# Mutating an antibody Fv against NrdH-redoxin

The target was NrdH-redoxin from Bacillaceae: MDKEITLYGSDSCIYCSRAKEWLEKHQLEFIYKDISDETNMKEFDGYNVFGVPLAVIENKETNEVTMLNGFSPNKYEKEFL

The starting Fv, numbered sequentially along each chain, was: VH: EVQLQQSGAELVKPGASVKLSCTASGFDITDYYMHWVKQRPEKGLEWIGRIQPKFGDKKYDPKFQDKATITADTSSNTAYLQLSSLTSEDTAVYYCAGGNNSAFIYWGQGTTLTVSS VL: DIQMTQSPASLSASVGETVTITCRASGNINDNVAWYQQKQGKSPQLLVYNTDELADGVPSRFSGSGSGTQYSLKINSLQPEDFGSYYCQHLFLLPLTFGGGTKLEIK

Predicted structure:
């Protein structure tokens, strides 16, 4: 059983790039959803957060869902390491 | 050097509309969220809403959804706030701000709006 | 809506003192807290973001802390230029909201 990480972001967003780089550096698999795509934007809007990046983490064993809005190394370390 | 330059003070009558502007230099507004904030002495800072100019997506505090319209013109690097059906409650200083996911980083100098009969 | 309850509303202190301003969130704000300083007649300016990260050019005598629903801005060894108003803000669930502000005055 594993966690599924979905990262909503945009290629023009510096903190989205930092979040992607952090996840890649730590060899964590994730699904990237660019909000320039209309379907991804609609999904993102459903979370009612102000902006990207948004990491949505689902524990596939427990079905618990956690959100991290914005990129911070400290928040990401706490969640993923 | 980064700057947000806002349009000048406005004195308007109740019932009118006004459109305030905020022009960025030193950065591209399409790389940021552009926010508007209302300040009255007794009410502090109130977030009105924001636009991401690259996508045109807008979000508002419900309190302002029928009062305010936020737009942007990427070719002039300018964000706008239109306020309609003005009342004395709209008298305030209005700030624009450029922000990322963590903070409002760049602030304009503010535009004073006075609504007076 | 998530409300930010900031205290105290006003505070008198002397140069050299240490002061703490607090914000309590009415719900989870994901540690997405910023602090701003506003001097009389000027725009707000960013001091702290992500709860505890200092903005560029902000003196190290400022520090942010907190988690959950409780957050603080601490100013060590107050300087004359530190007097003014301070606001916390959350940047999580919409709408974004600010604390009511703290006016820091010289004693």
């Amino acid at each position: 059983m594993d966690k599924e990480i979905t990262l909503y972001g945009s290629d023009s967003c510096i903190y989205c790039s930092r979040a992607k780089e952090w996840l890649e550096k730590h060899q964590l698999e994730f699904i990237y959803k660019d909000i320039s795509d209309e379907t991804n934007m609609k999904e993102f809007d459903g979370y009612n957060v102000f902006g990207v990046p948004l990491a949505v983490i689902e524990n596939k064993e427990t079905n618990e869902v956690t959100m991290l809005n914005g990129f911070s190394p400290n928040k990401y370390e706490k969640e993923f390491l | 050097e980064v700057q947000l330059q806002q349009s000048g003070a406005e004195l308007v009558k109740p019932g009118a509309s006004v459109k305030l502007s905020c022009t960025a230099s030193g950065f591209d507004i399409t790389d940021y969220y552009m926010h508007w904030v209302k300040q009255r002495p007794e009410k502090g800072l109130e977030w009105i809403g924001r636009i991401q100019p690259k996508f045109g997506d807008k979000k508002y505090d419900p309190k302002f959804q029928d009062k305010a319209t936020i737009t942007a013109d990427t070719s002039s690097n300018t964000a706008y706030l239109q306020l309609s059906s003005l009342t004395s409650e709209d008298t305030a200083v209005y700030y624009c701000a450029g922000g990322n996911n963590s903070a409002f980083i760049y602030w304009g100098q503010g535009t004073t709006l006075t609504v007076s009969s | 809506d998530i409300q930010m309850t900031q205290s105290p509303a006003s505070l008198s202190a002397s140069v050299g003192e240490t002061v703490t301003i607090t914000c309590r969130a009415s719900g989870n704000i994901n540690d997405n807290v910023a602090w701003y300083q506003q001097k009389q007649g000027k725009s707000p300016q960013l001091l702290v973001y992500n709860t505890d990260e200092l903005a560029d050019g902000v003196p190290s005598r400022f520090s942010g802390s907190g988690s959950g629903t409780q957050y603080s801005l601490k100013i060590n060894s107050l300087q004359p230029e530190d007097f003014g108003s301070y606001y916390c803000q959350h940047l999580f669930l919409l709408p974004l909201t600010f604390g009511g502000g703290t006016k820091l005055e010289i004693k």

Every structure and every judgement of binding here came from computation rather than experiment.

## Trial 1

Heavy N101->H with light L91->P gave a large predicted loss. The histidine left target F50 for Y15 and a hydrogen bond to the F71 backbone, while the proline only grazed F50, against which the leucine had packed. Loosening the hold on that ring from both chains may have been the cost.

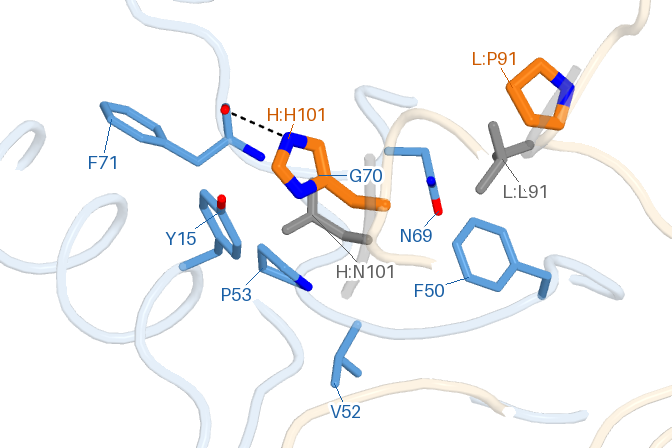
Heavy N101->H and light L91->P near target Y15, F50 and F71, with old side chains gray, new ones orange and target residues blue. Here and below, any dashes link polar atoms that lie close in one sampled model; only those that persist from model to model count as bonds in the text.

## Trial 2

Predicted affinity fell with heavy D31->T and light F92->I. Heavy 31 only brushed target S12 either way. Light F92 had lain against target V49, M67 and N69 and made a main-chain hydrogen bond with F50. The smaller isoleucine lost the bond and most of the packing, making it the likelier cause.

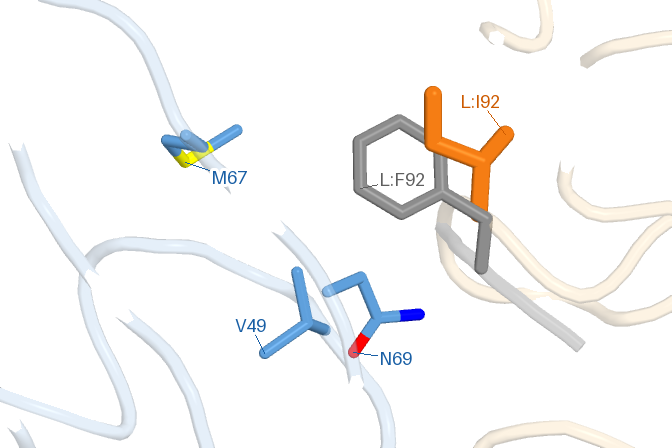
Light F92->I beside target V49, M67 and N69.

## Trial 3

Heavy K59->P and light F92->N were predicted to destabilize the complex severely. The lysine had formed a salt bridge with target D45, and the phenylalanine had covered V49, M67 and N69. The mutant could not be placed reliably on the target, so there were no new contacts to interpret.

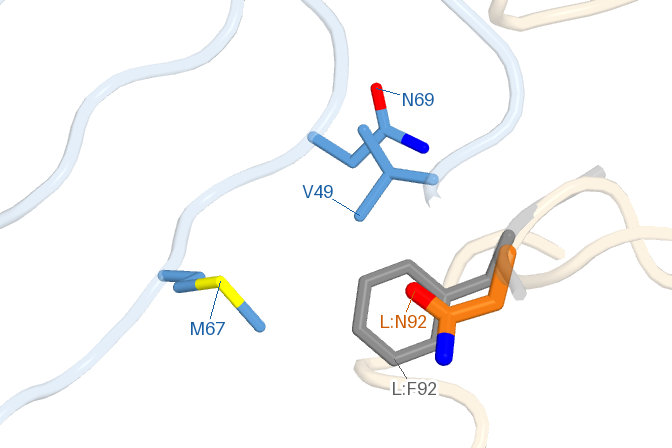
Light F92->N with target V49, M67 and N69.

## Trial 4

With light L94->Y and L96->Y, predicted affinity was much lower. Light Y94 still touched target N48 but lost the leucine's backbone hydrogen bonds to it. Light Y96 bonded to the target F50 backbone, while heavy R50 and Y33 lost their bonds to the target main chain. Two bulky rings probably crowded this closely fitted loop.

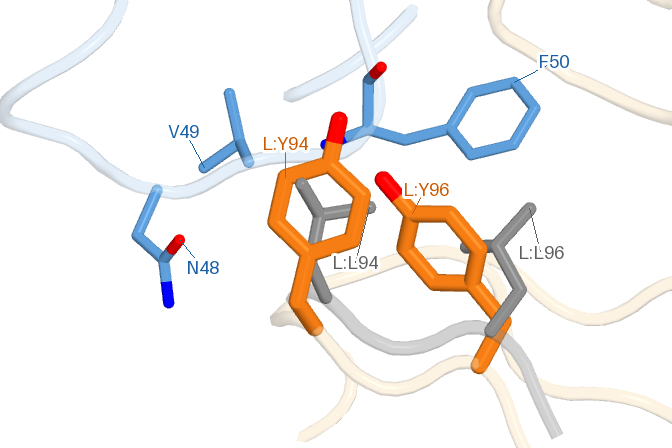
Light L94->Y and L96->Y along target N48, V49 and F50.

## Trial 5

Heavy I105->G and light L91->V brought a predicted gain, and both were carried forward. Valine kept the contact with target F50, and heavy 105 had no lasting target contact before or after. Nearby, heavy N101 and S102 gained hydrogen bonds to the backbones of target F71 and N69, respectively. The smaller residues may have let CDR-H3 settle against the target.

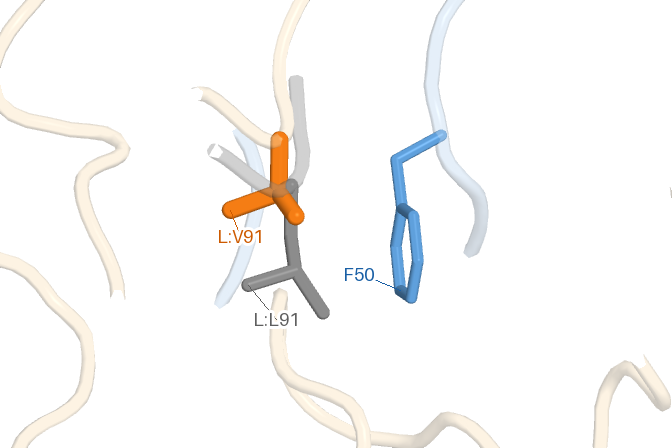
Light L91->V next to target F50.

## Trial 6

Predicted affinity rose with light N50->Q and L93->I, which both joined the best design so far. The longer glutamine bonded to the backbone of target N69 instead of F71 and kept its bond to K75. Light 93 remained peripheral. New hydrogen bonds from heavy K54 to target S12 and from the light N30 backbone to target K75 may also have contributed.

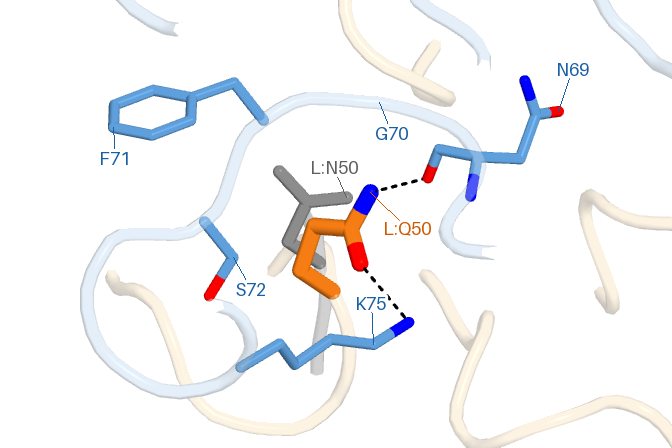
Light N50->Q among target N69, F71, S72 and K75.

## Trial 7

Heavy K59->G with light D31->E was expected to reduce affinity sharply. Light 31 kept its backbone bond to target K75, but glycine gave up the lysine's salt bridge to target D45 and its hydrogen bonds to N48 and the D45 backbone. Heavy F55 also lost packing against target S10 and M41. The heavy mutation looked the more damaging.

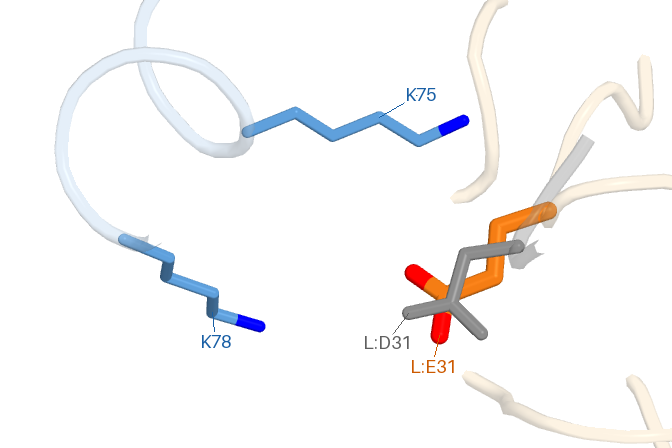
Light D31->E near target K75 and K78.

## Trial 8

Heavy Y33->W and A103->K left predicted affinity about the same, and neither was kept. Tryptophan spread over target I35, F44, G51 and V52 but lost the tyrosine's hydrogen bond to the V52 backbone. The lysine bonded to target Y15. Bonds to target S12 and K75 disappeared elsewhere, perhaps cancelling the additions.

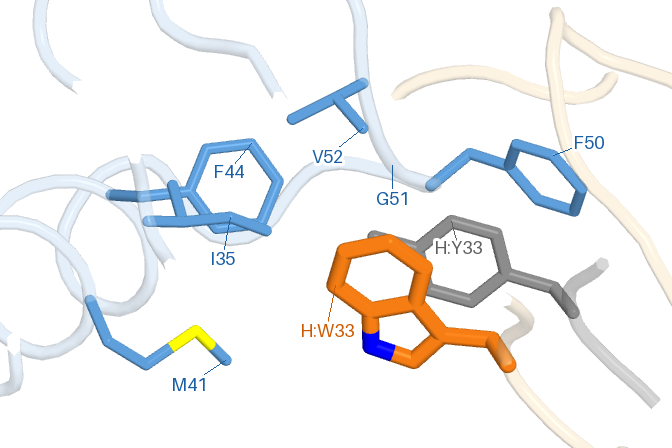
Heavy Y33->W among target I35, F44, G51 and V52.

## Trial 9

Predicted affinity held level with heavy R50->S and light Q50->H, so the best design so far stood. Serine touched target F50 without the arginine's bonds to the V49 and F50 backbones. Heavy K59 gave up target D45 and bonded to the F50 backbone, possibly compensating. Histidine preserved the bond to target N69 but merely rested against K75.

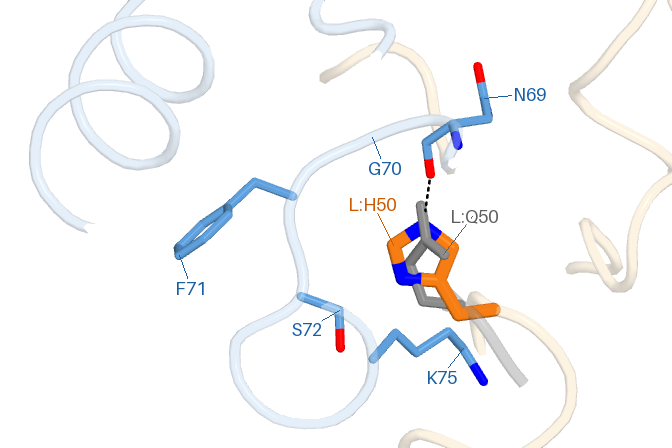
Light Q50->H beside target N69, G70 and K75.

## Trial 10

Heavy D57->G and N100->Y produced no clear predicted change and were dropped. Glycine lost the contact with target M41, while tyrosine lay against target Y15 as asparagine had. Hydrogen bonds were both made and broken elsewhere, and the larger ring found no new partner.

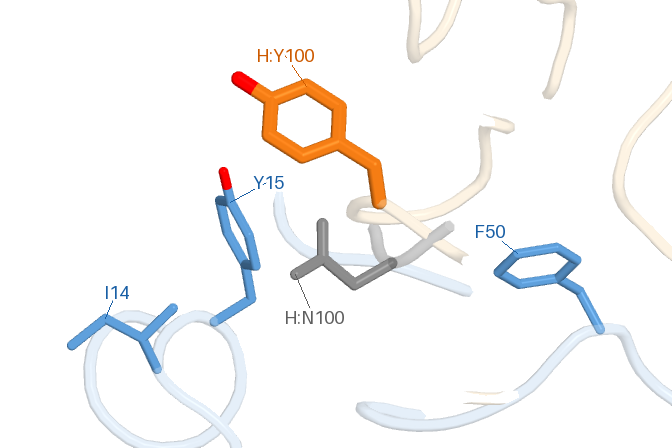
Heavy N100->Y near target I14, Y15 and F50.

## Trial 11

Heavy D31->S with light I93->M was predicted to be neutral and was not retained. Heavy 31 still only skimmed target S12. Methionine made firmer contact with target N48, and heavy K54 lost its bond to target S12. Both mutated sites seemed to be tolerant edge positions.

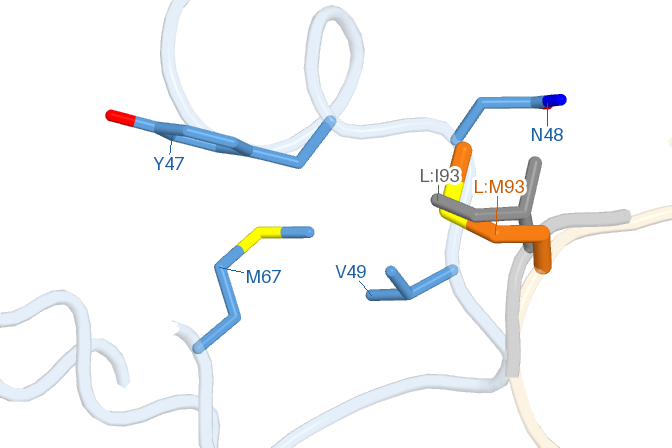
Light I93->M beside target Y47, N48, V49 and M67.

## Trial 12

Predicted affinity was lower with heavy N101->S and light F92->Y. The short serine lost the asparagine's packing against target Y15, G70 and F71, along with its bond to the F71 backbone. Tyrosine still covered target M67 and N69 but, like isoleucine earlier, lost the main-chain bond with F50. Either mutation could have been responsible.

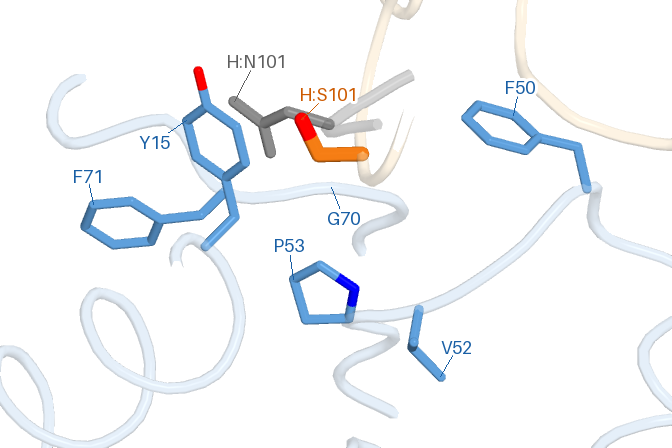
Heavy N101->S among target Y15, F50, G70 and F71.

## Trial 13

A large predicted loss followed heavy S102->I and A103->K. Isoleucine replaced the serine's bond to the target N69 backbone with packing against N69 and G70, and the lysine scarcely reached target Y15. Heavy R50 and K59 also lost hydrogen bonds. Since the same lysine had been tolerated in trial 8, albeit with another partner mutation, suspicion fell on the branched isoleucine.

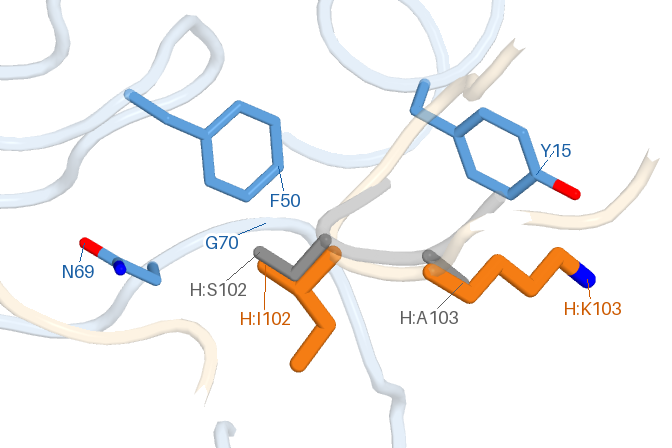
Heavy S102->I and A103->K near target Y15, F50, N69 and G70.

## Trial 14

Heavy Q52->F and N101->F were predicted to stabilize the complex, and both were adopted. Where glutamine had made no persistent contact, heavy F52 packed against target I35 and M41. Heavy 101 moved from target Y15, G70 and F71 to S12, C13 and V52. Heavy Y32 gained a bond to the target S12 backbone, while heavy Y33 lost its bond to target V52. Covering nonpolar surface plausibly drove the gain, though neither ring was tested alone.

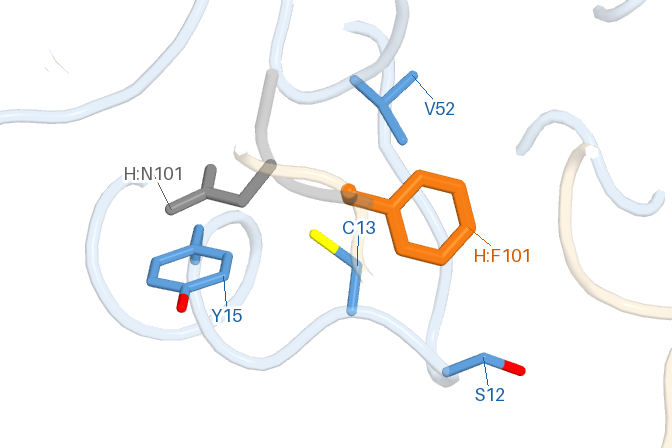
Heavy N101->F near target S12, C13, Y15 and V52, with the old binder laid onto the new pose.

## Trial 15

With heavy R50->L and light D31->Y, predicted affinity fell steeply. Leucine touched target F50 but could not replace the arginine's bonds to the V49 and F50 backbones, and tyrosine forfeited the aspartate's salt bridge to target K78. Serine had been tolerated at heavy 50, so losing arginine was probably not the whole story. This time heavy K59 lost hydrogen bonds without gaining a substitute, and the missing light-chain charge may also have mattered.

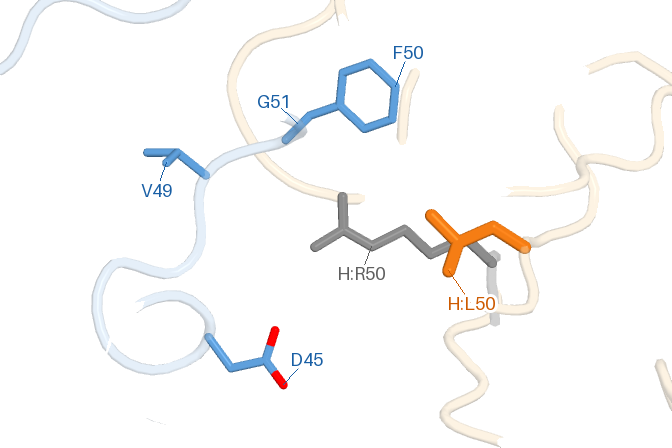
Heavy R50->L beside target D45, V49, F50 and G51.

## Trial 16

Heavy R50->K and F101->W made little difference to predicted affinity and were not kept. Lysine, another long cationic donor, preserved the bonds to the target V49 and F50 backbones. Tryptophan bonded to the target S12 backbone and lay against C13, I35 and V52. Heavy K59 lost its salt bridge to target D45, again without a net penalty.

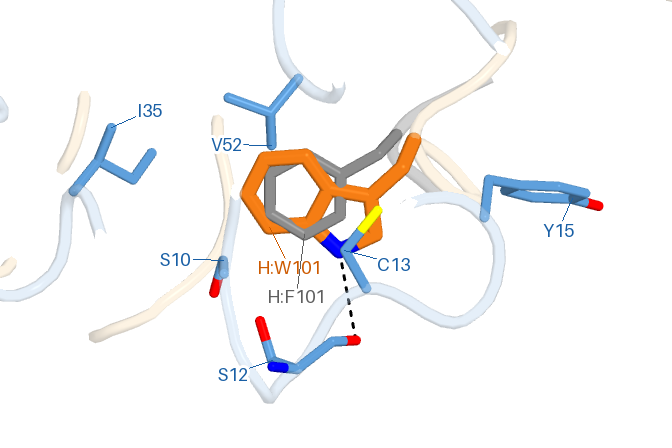
Heavy F101->W among target S12, C13, I35 and V52.

## The final design and what the target wants

The best design came from trial 14, with far higher predicted affinity than the start. It carried heavy Q52->F, N101->F and I105->G, and light N50->Q, L91->V and L93->I.

Its sequence was: VH: EVQLQQSGAELVKPGASVKLSCTASGFDITDYYMHWVKQRPEKGLEWIGRIFPKFGDKKYDPKFQDKATITADTSSNTAYLQLSSLTSEDTAVYYCAGGNFSAFGYWGQGTTLTVSS VL: DIQMTQSPASLSASVGETVTITCRASGNINDNVAWYQQKQGKSPQLLVYQTDELADGVPSRFSGSGSGTQYSLKINSLQPEDFGSYYCQHVFILPLTFGGGTKLEIK

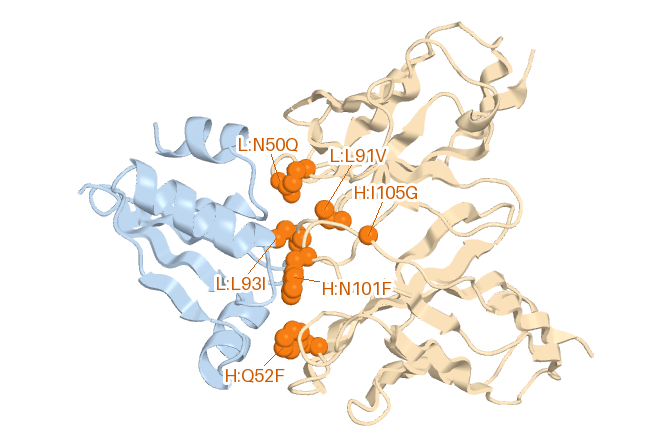
The final complex, with the target pale blue, the binder pale orange and side chains that differ from the start as orange spheres.

Because mutations came in pairs, preferences at single positions remained inferences. The predictions favored enclosing target F50 with heavy H35 and F104 and the aliphatic light V91 and L96, while light F92 and L94 paired with the backbone of the same loop. They also favored aromatics at heavy 52, against target I35 and M41, and at heavy 101, where phenylalanine or tryptophan covered target C13 and V52.

Around this core, the favored arrangement was polar: heavy K59 near target D45 and N48, arginine or lysine at heavy 50 donating to the target backbone (though serine was tolerated), and light N30, D31, N32 and Q50 facing target N69, K75 and K78.

Predicted losses argued against replacing light F92, putting glycine or proline at heavy 59, or installing tyrosines at both light 94 and 96. Proline at light 91, isoleucine at heavy 102, histidine or serine at heavy 101 and leucine at heavy 50 also appeared only in disfavored pairs, as did both replacements of light D31.